# Mutating a minibinder against a 2'-5' RNA ligase family protein

The surface this binder covers combines a tyrosine-bearing helix, strands lined with small and hydrophobic side chains, and loops offering prolines and backbone hydrogen bonds. It belongs to a 2'-5' RNA ligase family protein from Candidatus Chloroploca. The binder has 64 residues and three helices.

Target sequence: MHTGVIELFLDSHAEAAVRDLWATLSRLLGTPRLDAYGMRPHVTVLAGSQLHTYTLRPLLSAIAATTAPFEISFATAATFLARDGIVFLAPTPTLALLQIQQTLYQAVVATGMSVGSHYAPETWIPHCTLAVGLTDAQAARAIAICREYVVAIYGRIVALGAVDIRPEQPYERYVLSLCGGAGPSSP

Starting binder: SKYDKYAKIIRRFFGKDLDDAEINFLIALFVKQYGDDFDLDDDDDDDDDDIEKLYDLLVSFMML

This is the structural model for those sequences.
Amino acid sequence: MHTGVIELFLDSHAEAAVRDLWATLSRLLGTPRLDAYGMRPHVTVLAGSQLHTYTLRPLLSAIAATTAPFEISFATAATFLARDGIVFLAPTPTLALLQIQQTLYQAVVATGMSVGSHYAPETWIPHCTLAVGLTDAQAARAIAICREYVVAIYGRIVALGAVDIRPEQPYERYVLSLCGGAGPSSP
Amino acid sequence: SKYDKYAKIIRRFFGKDLDDAEINFLIALFVKQYGDDFDLDDDDDDDDDDIEKLYDLLVSFMML
Repeated sequence: MHTGVIELFLDSHAEAAVRDLWATLSRLLGTPRLDAYGMRPHVTVLAGSQLHTYTLRPLLSAIAATTAPFEISFATAATFLARDGIVFLAPTPTLALLQIQQTLYQAVVATGMSVGSHYAPETWIPHCTLAVGLTDAQAARAIAICREYVVAIYGRIVALGAVDIRPEQPYERYVLSLCGGAGPSSP
Repeated sequence: SKYDKYAKIIRRFFGKDLDDAEINFLIALFVKQYGDDFDLDDDDDDDDDDIEKLYDLLVSFMML
């Protein structure tokens, strides 16, 4: 049993703001903080049991080398209708965000791999997870807490992460800085 | 017990010395998702299928 995951990571200021919100939600809801489990604030762009990220590392390096860091903003807290107990920050779905996900999707499927059905570009709901395992009452309260403590979080996507997760094996994320536009002609 | 077995699996999966509240949270998620016929105090020979379901939950948790 194996699962591959490809993620986007935030700049350090935006990451710290999400971690602060994780701590606030944990304190007020009585739930464990997500970072207690080694999680880092992220936006997952692809995942699946047939996604093998180790063999994709040269492709991911090429994409990271040609992708500039880009703006992301979170002004919405939401929950899924079909998946219980998850509250998340929903980013503004800018063309840059949708394009990086589509680029990665098409590059992966061109190798003959597949991804989970929620990660096709036409069905993907971008999100940054804040809390899981909530009751309906806790989810409503989590959204109210977000409104009290956060107006918006603004930042940049600065890195791409890839990991292959298998039971009973250690795993390590392969993290690549987005370096596109770093040449002499960049302002 | 199943609780002790699952707690060991969870600690090993994350490679961290998680406290009881952190462990109990994940076990409660597992019971909620799979658990109408599931008894944590039972020492019977519950099979590799339940362990596979626990790993599926842990991997899904990491994907979120």

At the start, the binder's first two helices gather around target Tyr37, while the third runs from target Met1 toward His42. Every structure and outcome here is predicted by computer, and none is measured. Each design is compared with the parent sequence, meaning the best one so far.

1. F61V shrinks a helix 3 residue that touches target Leu34, Tyr37, Met39 and Val132. The design ranks about the same, so the parent sequence stays. Valine reaches only Val132, suggesting that the ring's other contacts are dispensable.

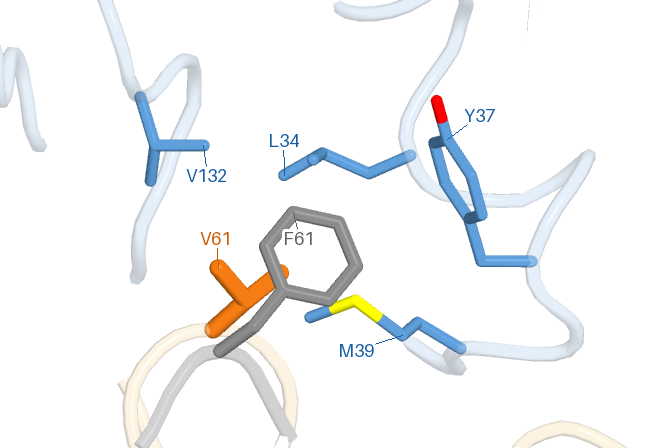
F61V beside target Leu34, Tyr37, Met39 and Val132, with the old side chain gray, the new one orange and the target blue. Here and below, any dashes link polar atoms that lie close in one sampled model; the text goes by what most predictions agree on, which may be fewer bonds.

2. E52Y/Y55E swaps two helix 3 residues. Both lie against target Met1, and the tyrosine also meets target Pro167. The result ranks far lower, and the binder cannot be placed reliably. A charge may suit that nonpolar patch poorly, though either mutation could be responsible.

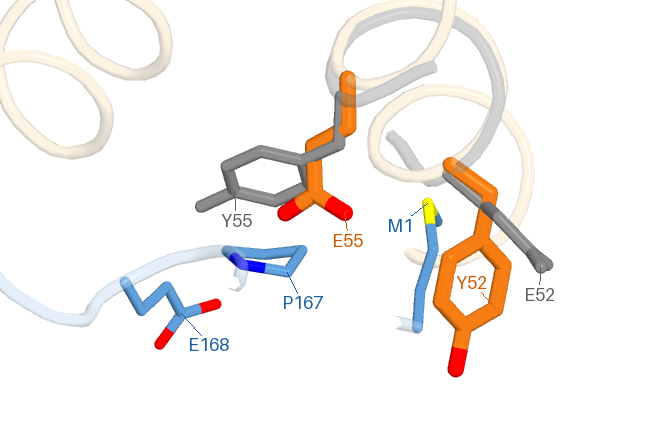
E52Y/Y55E laid onto the earlier design's pose, near target Met1, Pro167 and Glu168.

3. F14M/E22F changes two neighbors of target Tyr37. Binder Phe14 rests against it, while Glu22 shares a backbone hydrogen bond with it and touches target Pro32 and Ala36. Predicted binding is far worse. No dependable pose emerges, perhaps because the fit around Tyr37 is disturbed.

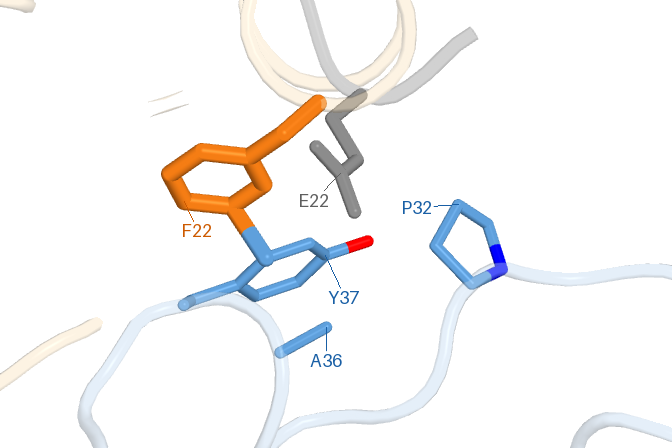
E22F with target Pro32, Ala36 and Tyr37.

4. I27L/L29N alters helix 2, where Ile27 has no lasting target contact and Leu29 meets target Gly133. This design ranks higher and becomes the parent sequence. Leu27 stays off the interface and Asn29 stays against Gly133, while binder Phe13 gains target Pro167 and binder Phe25 gains Gly133. A small amide may suit exposed glycine backbone better than leucine does, but neither mutation is tested alone.

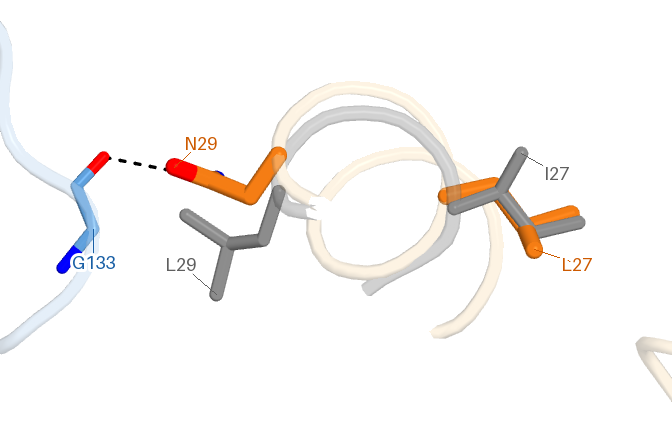
I27L/L29N with target Gly133.

5. M63Q replaces a helix 3 methionine that touches target Thr3 and Ala47 and hydrogen bonds through its backbone to Thr44. The design is predicted to bind worse. Glutamine keeps those contacts, so they do not explain the drop. Elsewhere, binder Tyr55 loses target Met1 and binder Phe61 loses target Leu34.

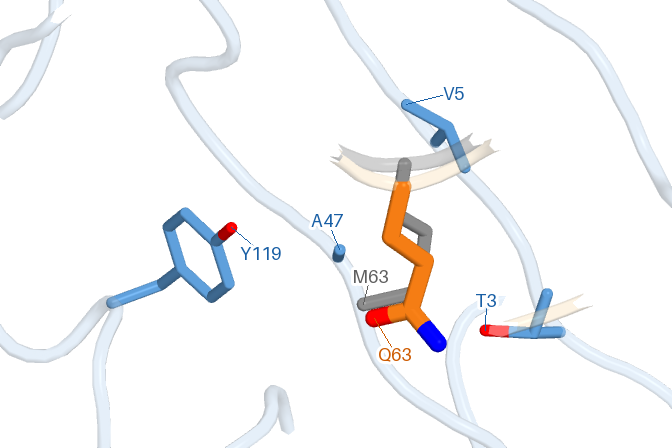
M63Q among target Thr3, Val5, Ala47 and Tyr119.

6. Q33R adds a positive charge at a helix 2 position with no consistent target contact. It ranks higher and is carried forward. Arginine finds no steady partner either, although binder Leu64 regains a contact with target Thr129. The benefit may be indirect, perhaps through the charge balance of this very acidic binder.

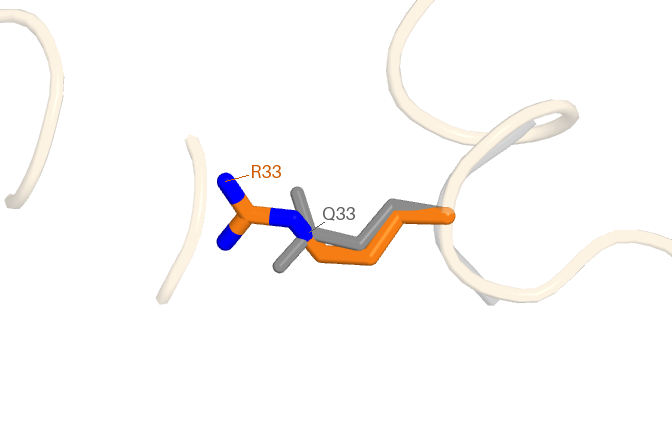
Q33R, with no target residue close enough to draw.

7. L18M/Y55W changes a loop leucine touching target Tyr37 and the tyrosine beside target Met1 and Pro167. The pair ranks far lower. Met18 keeps Tyr37 and Trp55 adds target Ile165 and Arg166, but binder Asn29 loses a hydrogen bond that the parent sequence makes to the Gly133 backbone. The larger ring may gain its reach at the expense of fit elsewhere.

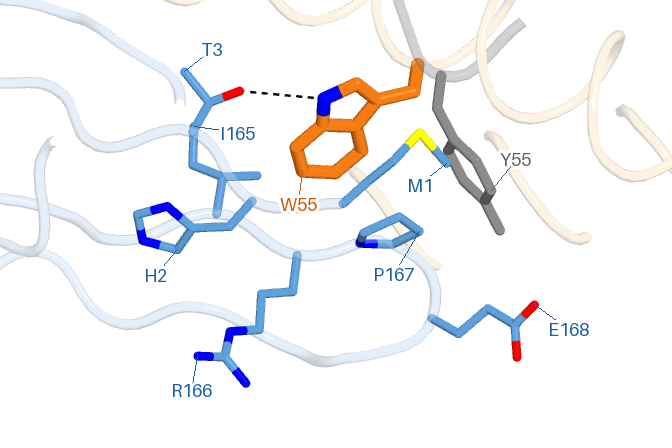
Y55W with target Met1, Ile165, Arg166, Pro167 and their neighbors.

8. F13N/M63Y replaces a helix 1 ring lying against target Ile165, Pro167 and Tyr171, along with the methionine by target Thr3 and Ala47. Binding is predicted to be far worse. The pose shifts: Asn13 only grazes the target loop around Pro170, and Tyr63 meets target Val5, Val163 and Tyr171. Lost hydrophobic cover and added bulk could both displace the binder.

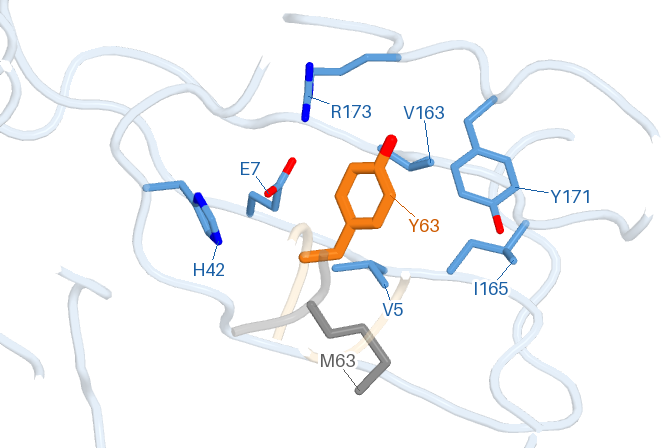
M63Y with target residues including Val5, His42, Val163 and Tyr171.

9. Y55R/M62L removes the ring beside target Met1 and Pro167 and a methionine touching target Ile165 and Tyr171. This ranks far below the parent sequence, with no trustworthy placement. As in design 2, a charge at position 55 is a suspect, although branched leucine may also fit poorly where flexible methionine sits.

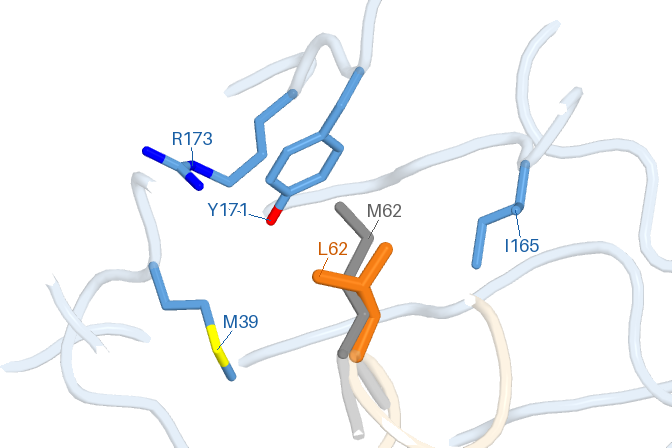
M62L near target Met39, Ile165, Tyr171 and Arg173.

10. K16Y/L26W introduces two aromatics. The old loop lysine brushes target Ala36, Tyr37 and Gly38, and the helix 2 leucine touches Tyr37. The design ranks far lower. Tyr16 hydrogen bonds to the Ala36 and Tyr37 backbone and Trp26 adds target Val132, but binder Glu22 loses Pro32, Ala36 and its hydrogen bond to Tyr37. The new rings plausibly crowd out an existing fit.

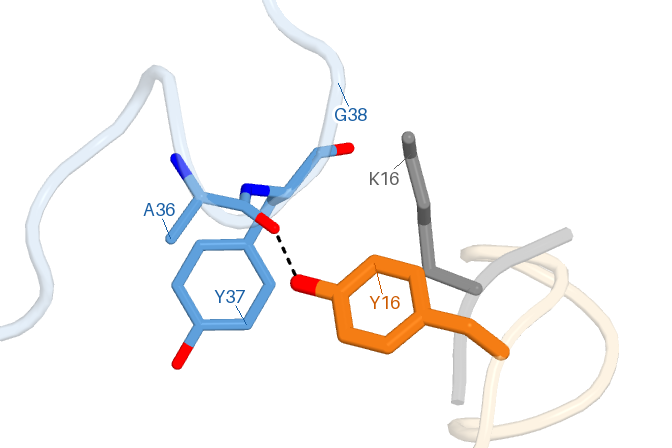
K16Y beside target Ala36, Tyr37 and Gly38.

11. D56R/L64F changes an aspartate skimming target Met1 and the terminal leucine, which sits against target Ile86, Thr129 and Val132. Predicted binding is essentially unchanged, and neither mutation is kept. Arg56 leans on Met1, while Phe64 meets target Arg83 and Ile86. Its backbone hydrogen bonds to target His42 and Thr129 survive, which may explain the tolerance.

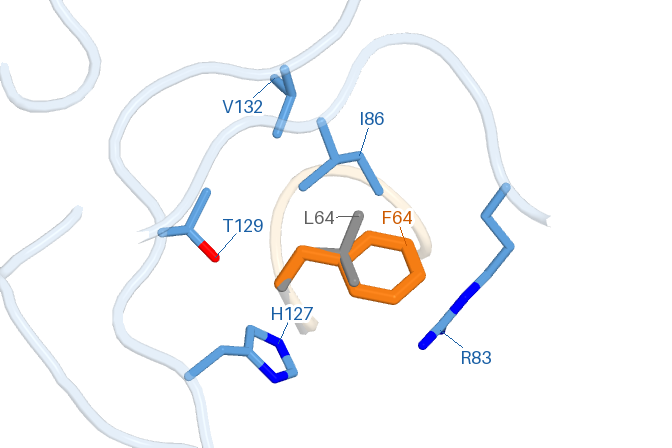
L64F among target Arg83, Ile86, His127, Thr129 and Val132.

12. F25H/V59Q makes two positions more polar: the phenylalanine against target Thr31, Pro32 and Gly133, and the valine on target Thr3. The ranking is about level, so the parent sequence stands. His25 hydrogen bonds to the target's Val132 backbone, and Gln59 to Thr3 and the Ile165 backbone. Lost contacts at the binder's tail, or the cost of burying polar groups, may offset these gains.

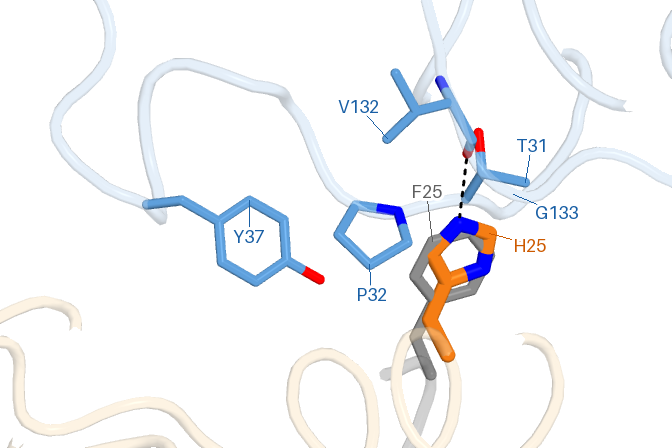
F25H with target Thr31, Pro32, Tyr37, Val132 and Gly133.

13. F14W/K16Y enlarges the ring on target Tyr37 and replaces the lysine at the edge of target Ala36 to Gly38. The variant is predicted to bind far worse. Its position is too uncertain for contacts to be read, but crowding near Tyr37 would agree with design 10, which shares K16Y.

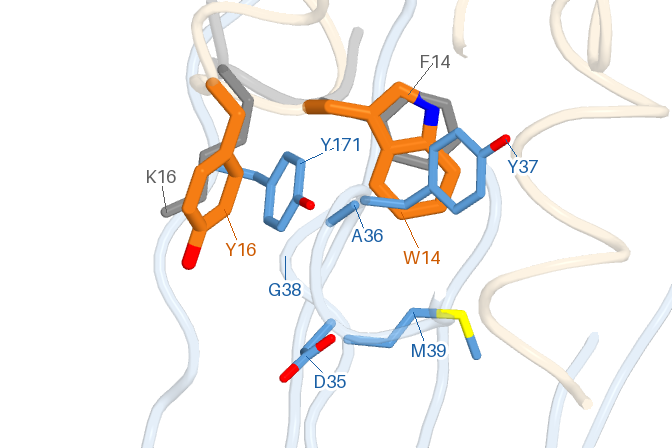
F14W/K16Y near target Asp35 through Met39, and Tyr171.

14. L26I/D56N makes conservative changes to the leucine on target Tyr37 and the aspartate lightly touching target Met1. It ranks about even and is not adopted. Both new residues keep the old contacts, probably because their sizes hardly change.

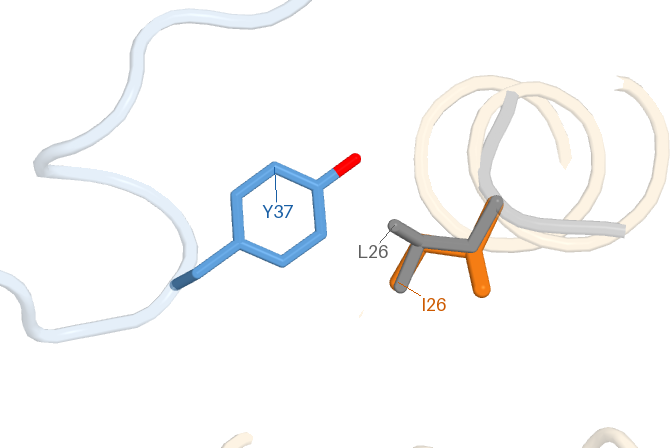
L26I beside target Tyr37.

15. K16Q/M63Q puts glutamine in place of the lysine near target Tyr37 and the methionine on target Thr3 and Ala47. The design ranks higher and becomes the parent sequence. Gln16 settles against target Tyr37 and Gly38, Gln63 adds a backbone hydrogen bond to target Tyr119, and binder Met62 gains target Met39. Since M63Q alone ranks lower in design 5, either K16Q outweighs it or its effect depends on the background, which now includes Arg33.

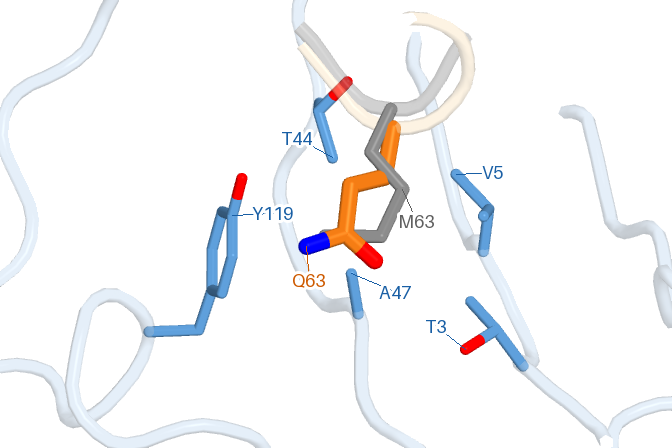
M63Q with target Thr3, Val5, Thr44, Ala47 and Tyr119.

16. Q63M/L64F changes the last two residues, where glutamine engages target Thr44, Ala47 and Tyr119 and leucine touches target Ile86 and Val132. The result ranks lower. Met63 regains target Thr3 but lacks Ala47 and the Tyr119 bond, Phe64 trades Val132 for packing against Thr129, and binder Gln16 loses its hold. Because L64F is tolerated in design 11, this hints that Gln63 suits the present background.

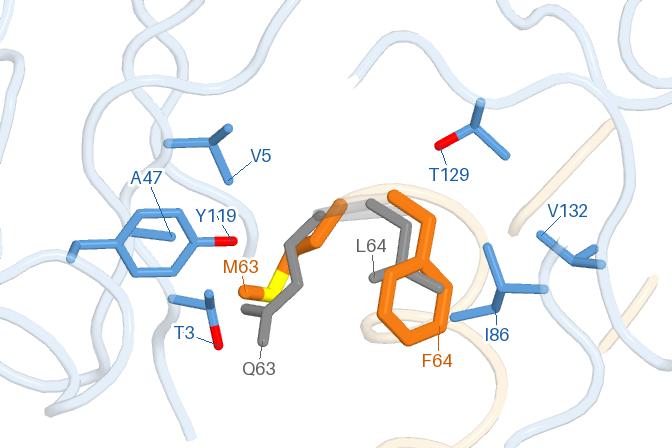
Q63M/L64F with target residues including Thr3, Ala47, Ile86, Tyr119 and Val132.

17. F14Q/F61Y adds polarity at the phenylalanines touching target Tyr37 and Val132, respectively. Predicted binding is far worse, and no reliable arrangement is found. Losing the ring against Tyr37 is a plausible cause, since position 61 tolerates valine, though a poorly accommodated tyrosine hydroxyl could contribute.

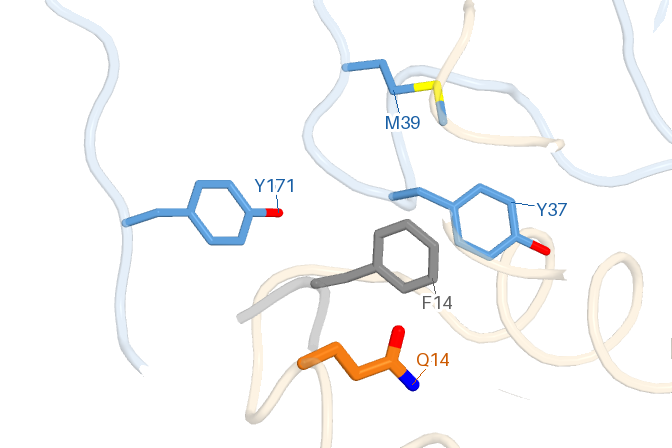
F14Q laid onto the earlier design's pose, near target Tyr37, Met39 and Tyr171.

The best overall is design 15, carrying K16Q/I27L/L29N/Q33R/M63Q. It ranks far higher than the start, and its interface is predicted with confidence.

Final binder: SKYDKYAKIIRRFFGQDLDDAEINFLLANFVKRYGDDFDLDDDDDDDDDDIEKLYDLLVSFMQL

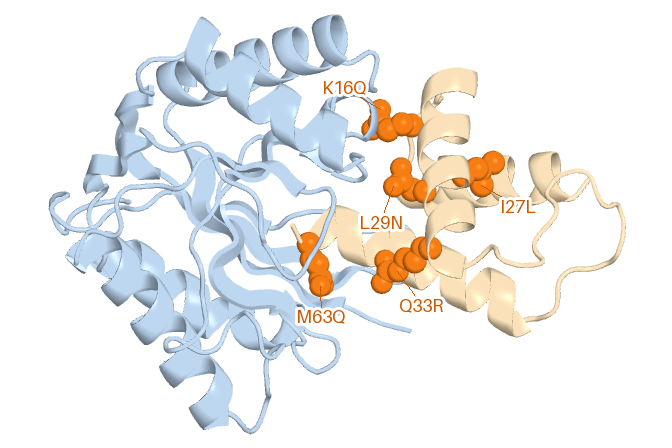
The final complex, with the target pale blue, the binder pale orange and side chains that differ from the start as orange spheres.

The predictions favor a close fit around target Tyr37, supplied by binder Phe14, Leu18, Glu22 and a leucine or isoleucine at 26, with glutamine at 16. They also favor aromatic Phe13 and Tyr55 and flexible Met62 against the target stretch from Ile165 to Tyr171. Most of this evidence comes from paired mutations, so individual preferences remain inferences.

The best design places a small amide, Asn29, by target Gly133 and carries Arg33 off the interface. Its tail, Gln63 and Leu64, offers backbone hydrogen bonds to target His42, Thr44, Tyr119 and Thr129 and hydrophobic cover for Ile86. Binder positions 25, 56 and 59 appear more forgiving. The predictions argue against replacing Phe14, adding bulky rings around Tyr37, putting a charge at 55, or buying new contacts by disturbing established ones.